Binder replacements against a putative gamma-glutamylcyclotransferase

The binder covers a surface of aromatic side chains, methionines and leucines, edged with polar groups, on a putative gamma-glutamylcyclotransferase from Arthrodermataceae. All structures and binding effects here are computed, not measured.

Target: MAEQTKSHIADPPTGLYFFYGTLMDPTLLVQLLHLDKLPDLRPASIKGYKFKLWGPYPALLDDEHDDSAVIEGAVYNVETVEHAHALANYETKNYTTGTTTAYYSDGQQPETGQVTIYVFAGNRSDLTEGDFNLERWMKMMGRGKVLDDLAAKKAGSAKKPESS

Starting binder, 63 residues: MSERERIYEKLFKEVSPNMSEQQLKVPYSKLKEKGDNAYRFYLSAKEKGKSPEEIVSKLFLVR

In silico complex, binder last:
Amino acid sequence: MAEQTKSHIADPPTGLYFFYGTLMDPTLLVQLLHLDKLPDLRPASIKGYKFKLWGPYPALLDDEHDDSAVIEGAVYNVETVEHAHALANYETKNYTTGTTTAYYSDGQQPETGQVTIYVFAGNRSDLTEGDFNLERWMKMMGRGKVLDDLAAKKAGSAKKPESS
Amino acid sequence: MSERERIYEKLFKEVSPNMSEQQLKVPYSKLKEKGDNAYRFYLSAKEKGKSPEEIVSKLFLVR
């Protein structure tokens, strides 16, 4: 970080994180963490969390359970403490970390593993019912051009660019 | 409502006019936590002539 950024989490963990909301946008991760290229995230699910909305953001509840719930998302390996702090700062005081088991769906090993997740830690009276859709969120928050560029890049990735 | 709050609400409405009242309050609370850093980013980007969409897309990345 160019300057010290304090987050509400004094020692956020490194390692595998399960994202179920806005951080599934790989371009957001590039910008937030200053990555050199788009990261590949492993698709996965977790079980048992009650799902709500905090405004336009998804929120999992750690103190309520829904035994039938399956939450789809993706796993990213957070390599540095600096990156872990950047994520915590982005999530704000309204989220904190927890640990759960992720079930990967890409057919690769390991098929399961322990992951860090962000769970809601804000004011429960601010939560509403609803669903989360990443593309809808991206359009709502000014990332429509980013979404269009990602779609164009996906279409073009079947043909590698000539230049280096 | 503070001047910053009015500025941010206007900005969000320019980008996504259909945001509900509840949806608007949450992004503002996130920016309030970022304090002066988010506001300085907004001022710099506006001075450089960045579009509302570009500003909003990066505003939440400010540390």

Each design is built on, and compared with, the best design so far. Replaced residues are the binder's, and the residues they touch are the target's.

Q: Glu53 grazes Gly142, and Leu61 packs against Leu28, Gln31, Leu32 and Tyr90. Do glutamate 53 to serine and leucine 61 to methionine compromise recognition?

A: Yes, predicted recognition suffers. Ser53 still grazes Gly142, but Met61 loses Tyr90, so branched leucine may fill this hydrophobic patch better.

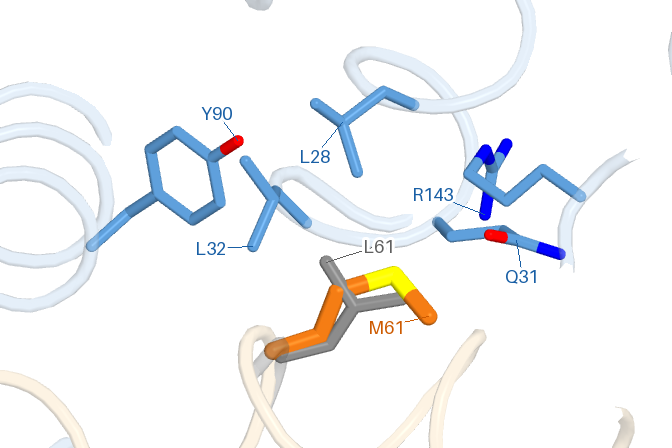
Leucine 61 to methionine, old side chain gray and new orange, with target Leu28, Gln31, Leu32 and Tyr90 in blue. Only one of the repeated predictions is pictured each time, with dashes for its possible hydrogen bonds; the text goes by what most predictions agree on, which may be fewer bonds.

Q: Ser57 lies against Gly142 and Arg143, bonding to the latter through backbone; Val62 brushes Asn89; Arg63 hydrogen-bonds to Leu32's backbone. Do serine 57 to valine, valine 62 to alanine and arginine 63 to histidine weaken or strengthen binding?

A: They greatly weaken predicted binding. No reliable arrangement emerges. Valine may crowd the close approach at 57, though no replacement is isolated.

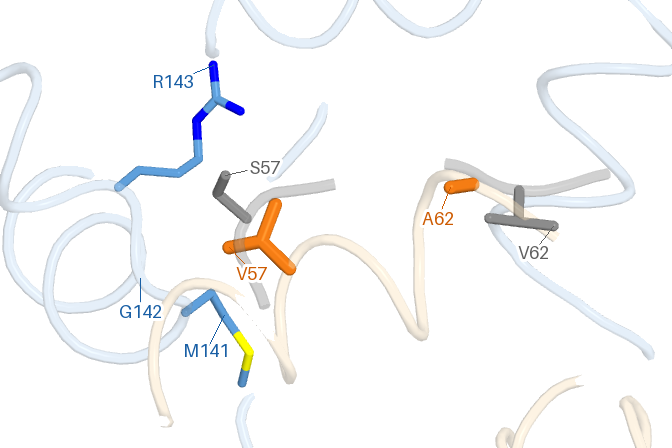
Serine 57 to valine and valine 62 to alanine, with target Met141, Gly142 and Arg143.

Q: Ser16 touches Met140, Gln23 skims Gly55, Pro56 and Met140, and Pro27 meets Pro56 and Met141. Do serine 16 to asparagine, glutamine 23 to aspartate and proline 27 to leucine improve binding?

A: Yes, greatly, in the prediction, and all three are carried forward. Asn16 keeps Met140, Asp23 settles on Pro56, Leu27 adds Tyr57, and binder Arg63 gains Asn89. Leucine plausibly buries more hydrophobic surface and suits a helix better than proline, but the credit is shared.

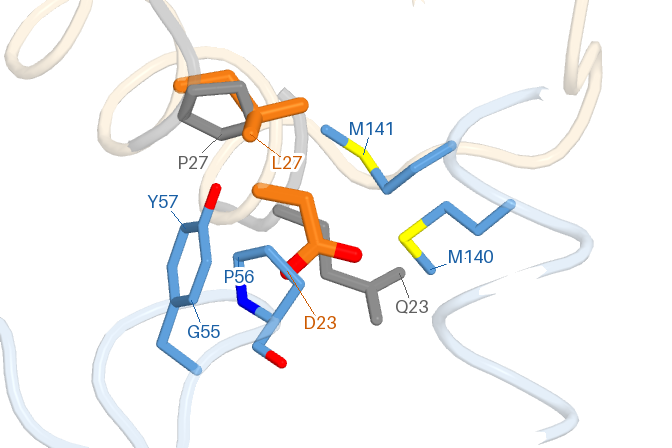
Proline 27 to leucine and glutamine 23 to aspartate, with target Pro56, Tyr57 and Met141.

Q: Leu27 contacts Pro56, Tyr57 and Met141, Glu33 hydrogen-bonds to Thr92 and Lys93's backbone, and Lys34 bonds to Asn89. Could you check whether leucine 27 to phenylalanine, glutamate 33 to valine and lysine 34 to arginine give the target a stronger partner?

A: No, a far weaker predicted partner. Phe27 keeps the same neighbors, but Val33 disengages and Arg34 only brushes Asn89 and Tyr90. Losing this polar edge may be the cost.

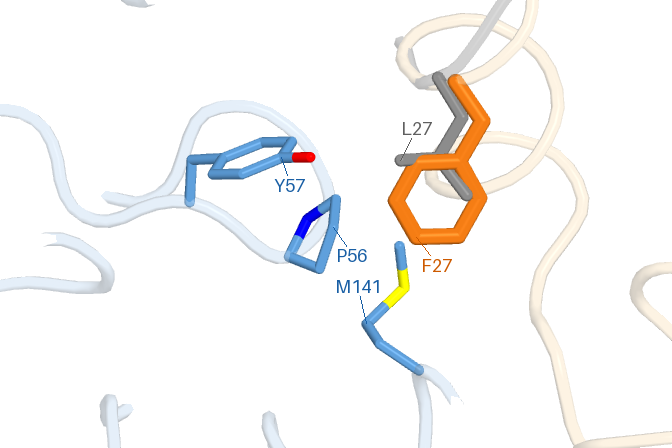
Leucine 27 to phenylalanine, with target Pro56, Tyr57 and Met141.

Q: Met19 rests on Met140, and Val26 nestles against Trp54, Gly55, Pro56 and Tyr57. With methionine 19 to leucine and valine 26 to tryptophan, what happens to binding?

A: Predicted binding falls sharply. The model cannot place the binder confidently, perhaps because tryptophan overfills valine's space.

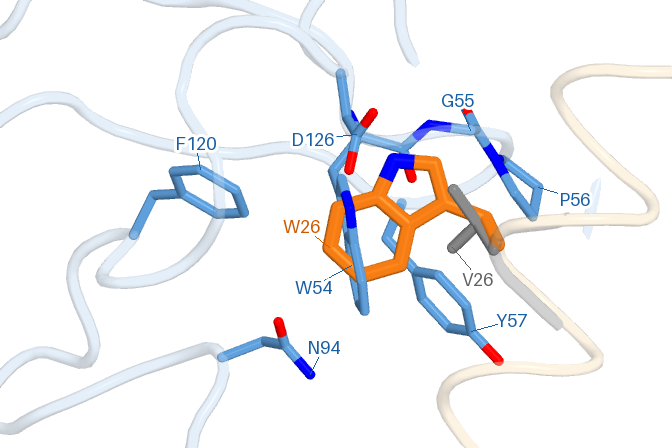
Valine 26 to tryptophan, laid onto the earlier pose, with target Trp54, Gly55, Pro56 and Tyr57.

Q: Glu9 and Ser44 make no lasting target contact. Do glutamate 9 to arginine and serine 44 to aspartate compromise recognition?

A: No, predicted recognition is about the same, and the replacements are not kept. Both new charges stay clear of the target.

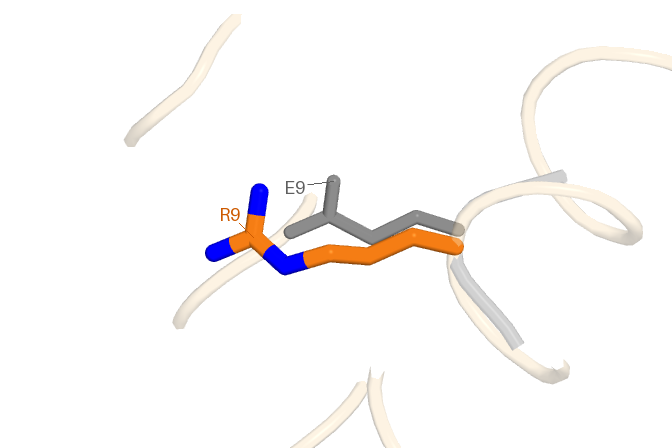
Glutamate 9 to arginine, with no target residue close enough to draw.

Q: Gln22 hydrogen-bonds to Asp126's backbone, and Ser29 grazes Trp54. Lys30 lies along Trp54, Tyr57 and Thr92 and bonds to Tyr90's backbone. Do glutamine 22 to asparagine, serine 29 to aspartate and lysine 30 to glutamine weaken or strengthen binding?

A: They weaken predicted binding. Asn22 loses its bond, Asp29 approaches the like-charged Asp126, and Gln30 holds only Tyr57, now with a hydrogen bond. Repulsion and shorter reach may both contribute.

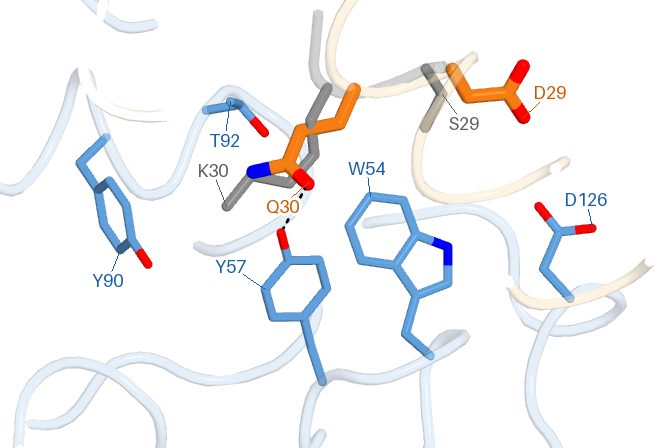
Lysine 30 to glutamine and serine 29 to aspartate, with target Trp54, Tyr57 and Asp126.

Q: Asn18 and Leu43 have no persistent target neighbors. Do asparagine 18 to aspartate and leucine 43 to glutamate improve binding?

A: No, the prediction is roughly neutral, and neither is kept. Both remain off the interface, which probably explains the indifference.

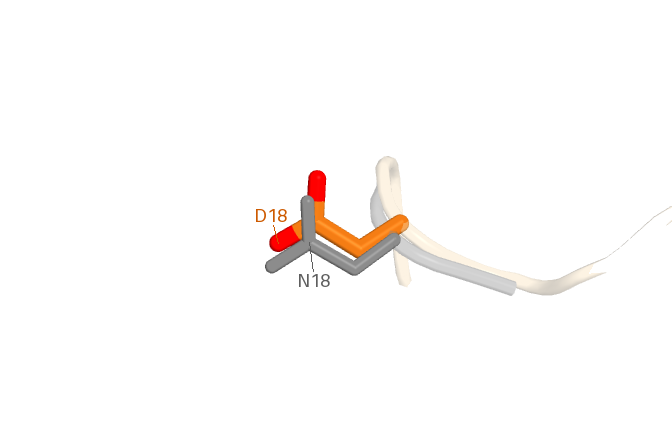
Asparagine 18 to aspartate, with no target residue near enough to show.

Q: Val26 sits against Trp54 through Tyr57, and Glu53 now rests on Gly142. Could you check whether valine 26 to tyrosine and glutamate 53 to methionine make a stronger partner?

A: No, a much weaker predicted partner. No dependable pose appears, which again suggests too little room for a ring at 26.

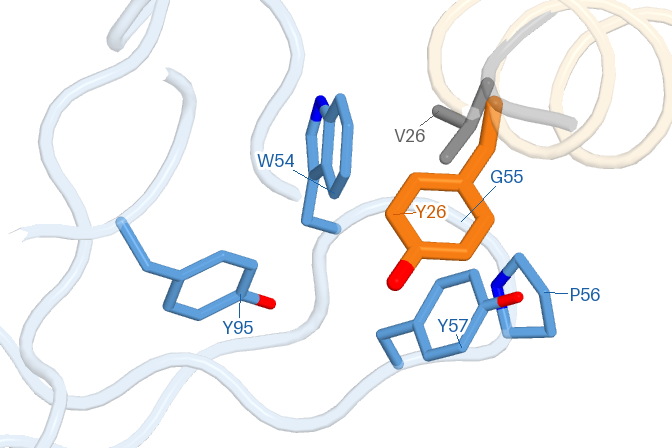
Valine 26 to tyrosine, laid onto the earlier pose, with target Trp54, Pro56 and Tyr57.

Q: Gln22 bonds to Asp126, Val26 covers Trp54 through Tyr57, and Glu33 engages Thr92 and Lys93. With glutamine 22 to valine, valine 26 to alanine and glutamate 33 to leucine, what happens to binding?

A: Predicted binding stays about level, and nothing is carried forward. Val22 loses the bond, Ala26 keeps only Trp54, and binder Ser29 joins it there. Leu33 still lies against Thr92 and Lys93, so packing may matter more there than hydrogen bonding.

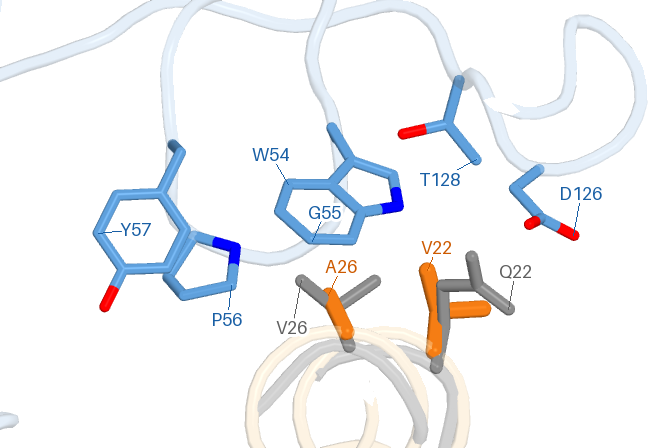
Valine 26 to alanine and glutamine 22 to valine, with target Trp54, Tyr57 and Asp126.

Q: Lys30 spans Trp54, Tyr57, Tyr90 and Thr92, while Glu33 holds Thr92 and Lys93. Do lysine 30 to valine and glutamate 33 to arginine compromise recognition?

A: Yes, predicted recognition is compromised. Val30 reaches only Trp54, Arg33 makes glancing contacts, and binder Lys34 loses a bond to Asn89. Valine is probably too short, and Lys93 may repel arginine.

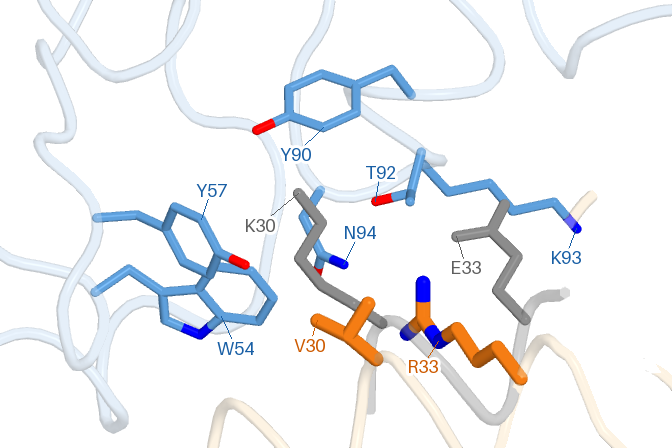
Glutamate 33 to arginine and lysine 30 to valine, with target Trp54, Thr92 and Lys93.

Q: Glu53 touches Gly142, and Phe60 packs against Met141. Do glutamate 53 to serine and phenylalanine 60 to tyrosine weaken or strengthen binding?

A: They weaken predicted binding. Ser53 draws back and Tyr60 keeps Met141, while binder Glu33 loses its Lys93 bond and binder Arg63 loses Asn89. The contacts leave the cause unclear.

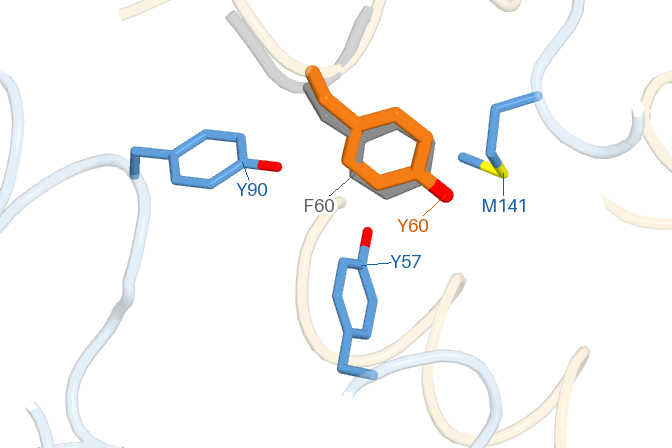
Phenylalanine 60 to tyrosine, with target Tyr57, Tyr90 and Met141.

Q: Val26 meets Trp54 through Tyr57, Glu33 meets Thr92 and Lys93, and Ser57 hugs Met141 through Arg143 with backbone hydrogen bonds. Do valine 26 to leucine, glutamate 33 to tyrosine and serine 57 to methionine improve binding?

A: No, predicted binding is far worse. The binder shifts, Leu26 and Tyr33 lose contact, and Met57 only brushes Leu28 and Arg143. Three larger side chains may prevent close seating.

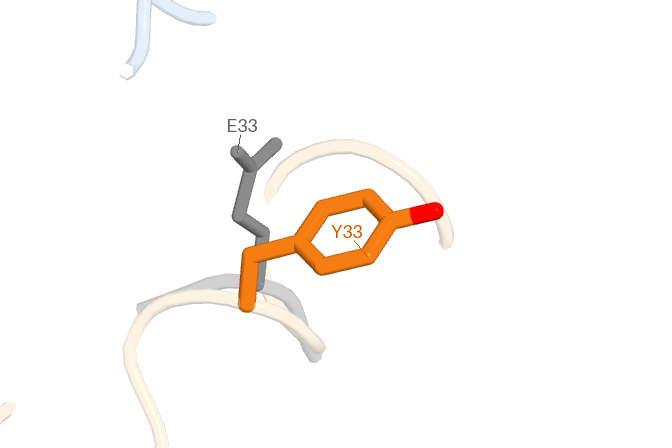
Glutamate 33 to tyrosine, with the old binder laid onto the new pose and no target residue close enough to draw.

Q: Val26 contacts Trp54 through Tyr57, Glu33 contacts Thr92 and Lys93, and Val62 skims Asn89. Could you check whether valine 26 to leucine, glutamate 33 to methionine and valine 62 to glutamate make a stronger partner?

A: No, a weaker predicted partner. Glu62 gains Tyr90, but Leu26 keeps only Gly55 and Pro56, and Met33 merely grazes Trp54. Leucine may fit poorly beside the two aromatic rings.

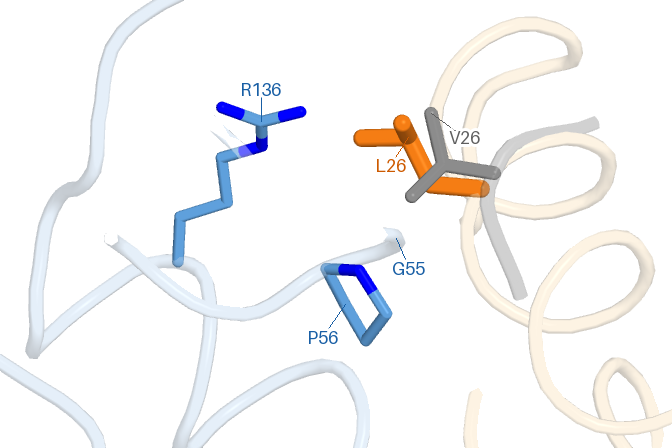
Valine 26 to leucine, with the old binder laid onto the new pose, beside target Gly55 and Pro56.

Q: Asp23 rests on Pro56, and Lys30 bridges Trp54, Tyr57, Tyr90 and Thr92. With aspartate 23 to valine and lysine 30 to tryptophan, what happens to binding?

A: Predicted binding drops steeply. Val23 adds Gly55 and Trp30 retains the Tyr90 backbone bond, but Trp30 loses Tyr57, and binder Val26 loses Pro56 and Tyr57. The bulky ring may pry this helix away.

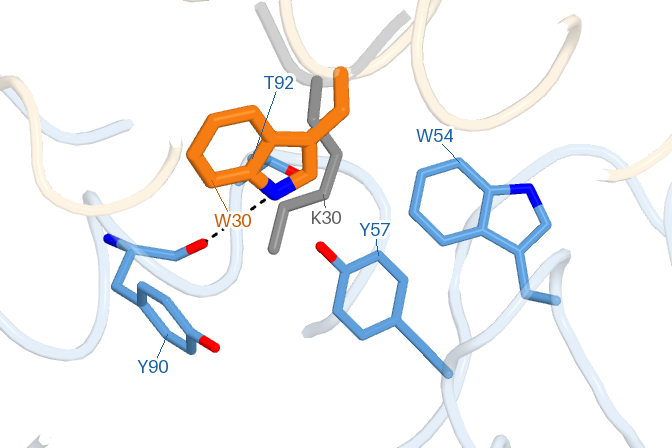
Lysine 30 to tryptophan, with target Trp54, Tyr57, Tyr90 and Thr92.

Q: Met19 touches Met140, and Arg63 lies against Ala86 and Asn89. Do methionine 19 to phenylalanine and arginine 63 to glutamine compromise recognition?

A: No, predicted recognition improves, and both are kept. Phe19 covers Met140 and Met141, while Gln63 keeps Ala86 and hydrogen-bonds to Asn89, though binder Lys34 loses a bond there. Aromatic packing on methionine and amide pairing could each help.

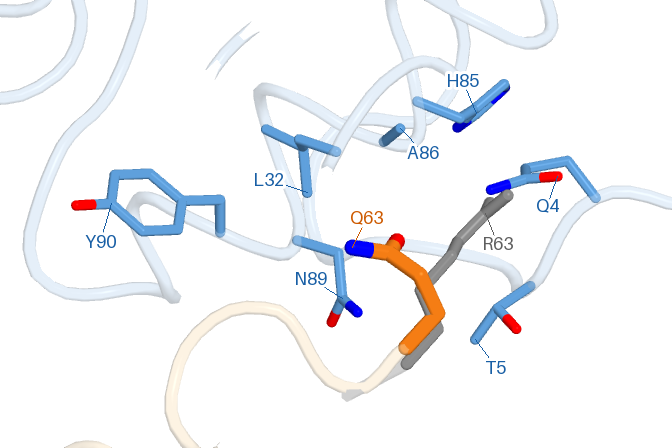
Arginine 63 to glutamine, with target Ala86, Asn89 and Tyr90.

This last design is the best overall, with a confidently modelled interface and far better predicted binding than the start. It carries Asn16, Phe19, Asp23, Leu27 and Gln63.

Final binder: MSERERIYEKLFKEVNPNFSEQDLKVLYSKLKEKGDNAYRFYLSAKEKGKSPEEIVSKLFLVQ

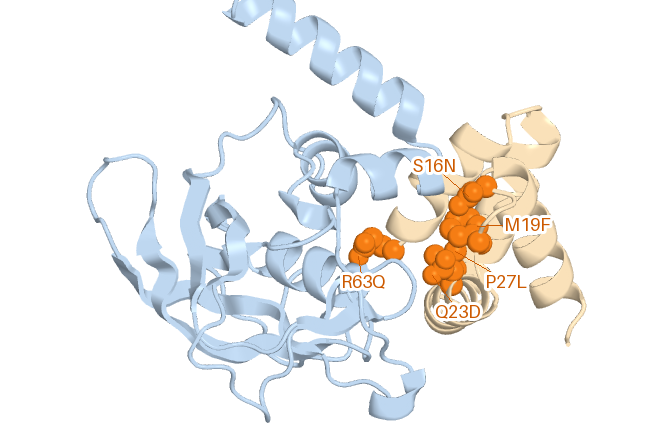
The final complex, target pale blue and binder pale orange, with side chains that differ from the start as orange spheres.

The predictions favor hydrophobic cover for target Pro56, Tyr57, Met140 and Met141, supplied by binder Phe19, Leu27, Val56 and Phe60, with binder Leu61 on the target's Leu28, Leu32 and Tyr90 patch. They favor small side chains at binder 26 and 57, long, slender lysine at 30, glutamate or leucine at 33 against target Thr92 and Lys93, and hydrogen-bond donors at 34 and 63 for target Asn89. They disfavor bulk at binder 26 and 57, shorter or ringed side chains at 30, and like charges near target Asp126 or Lys93. Because replacements came in groups, each single-position preference remains an inference.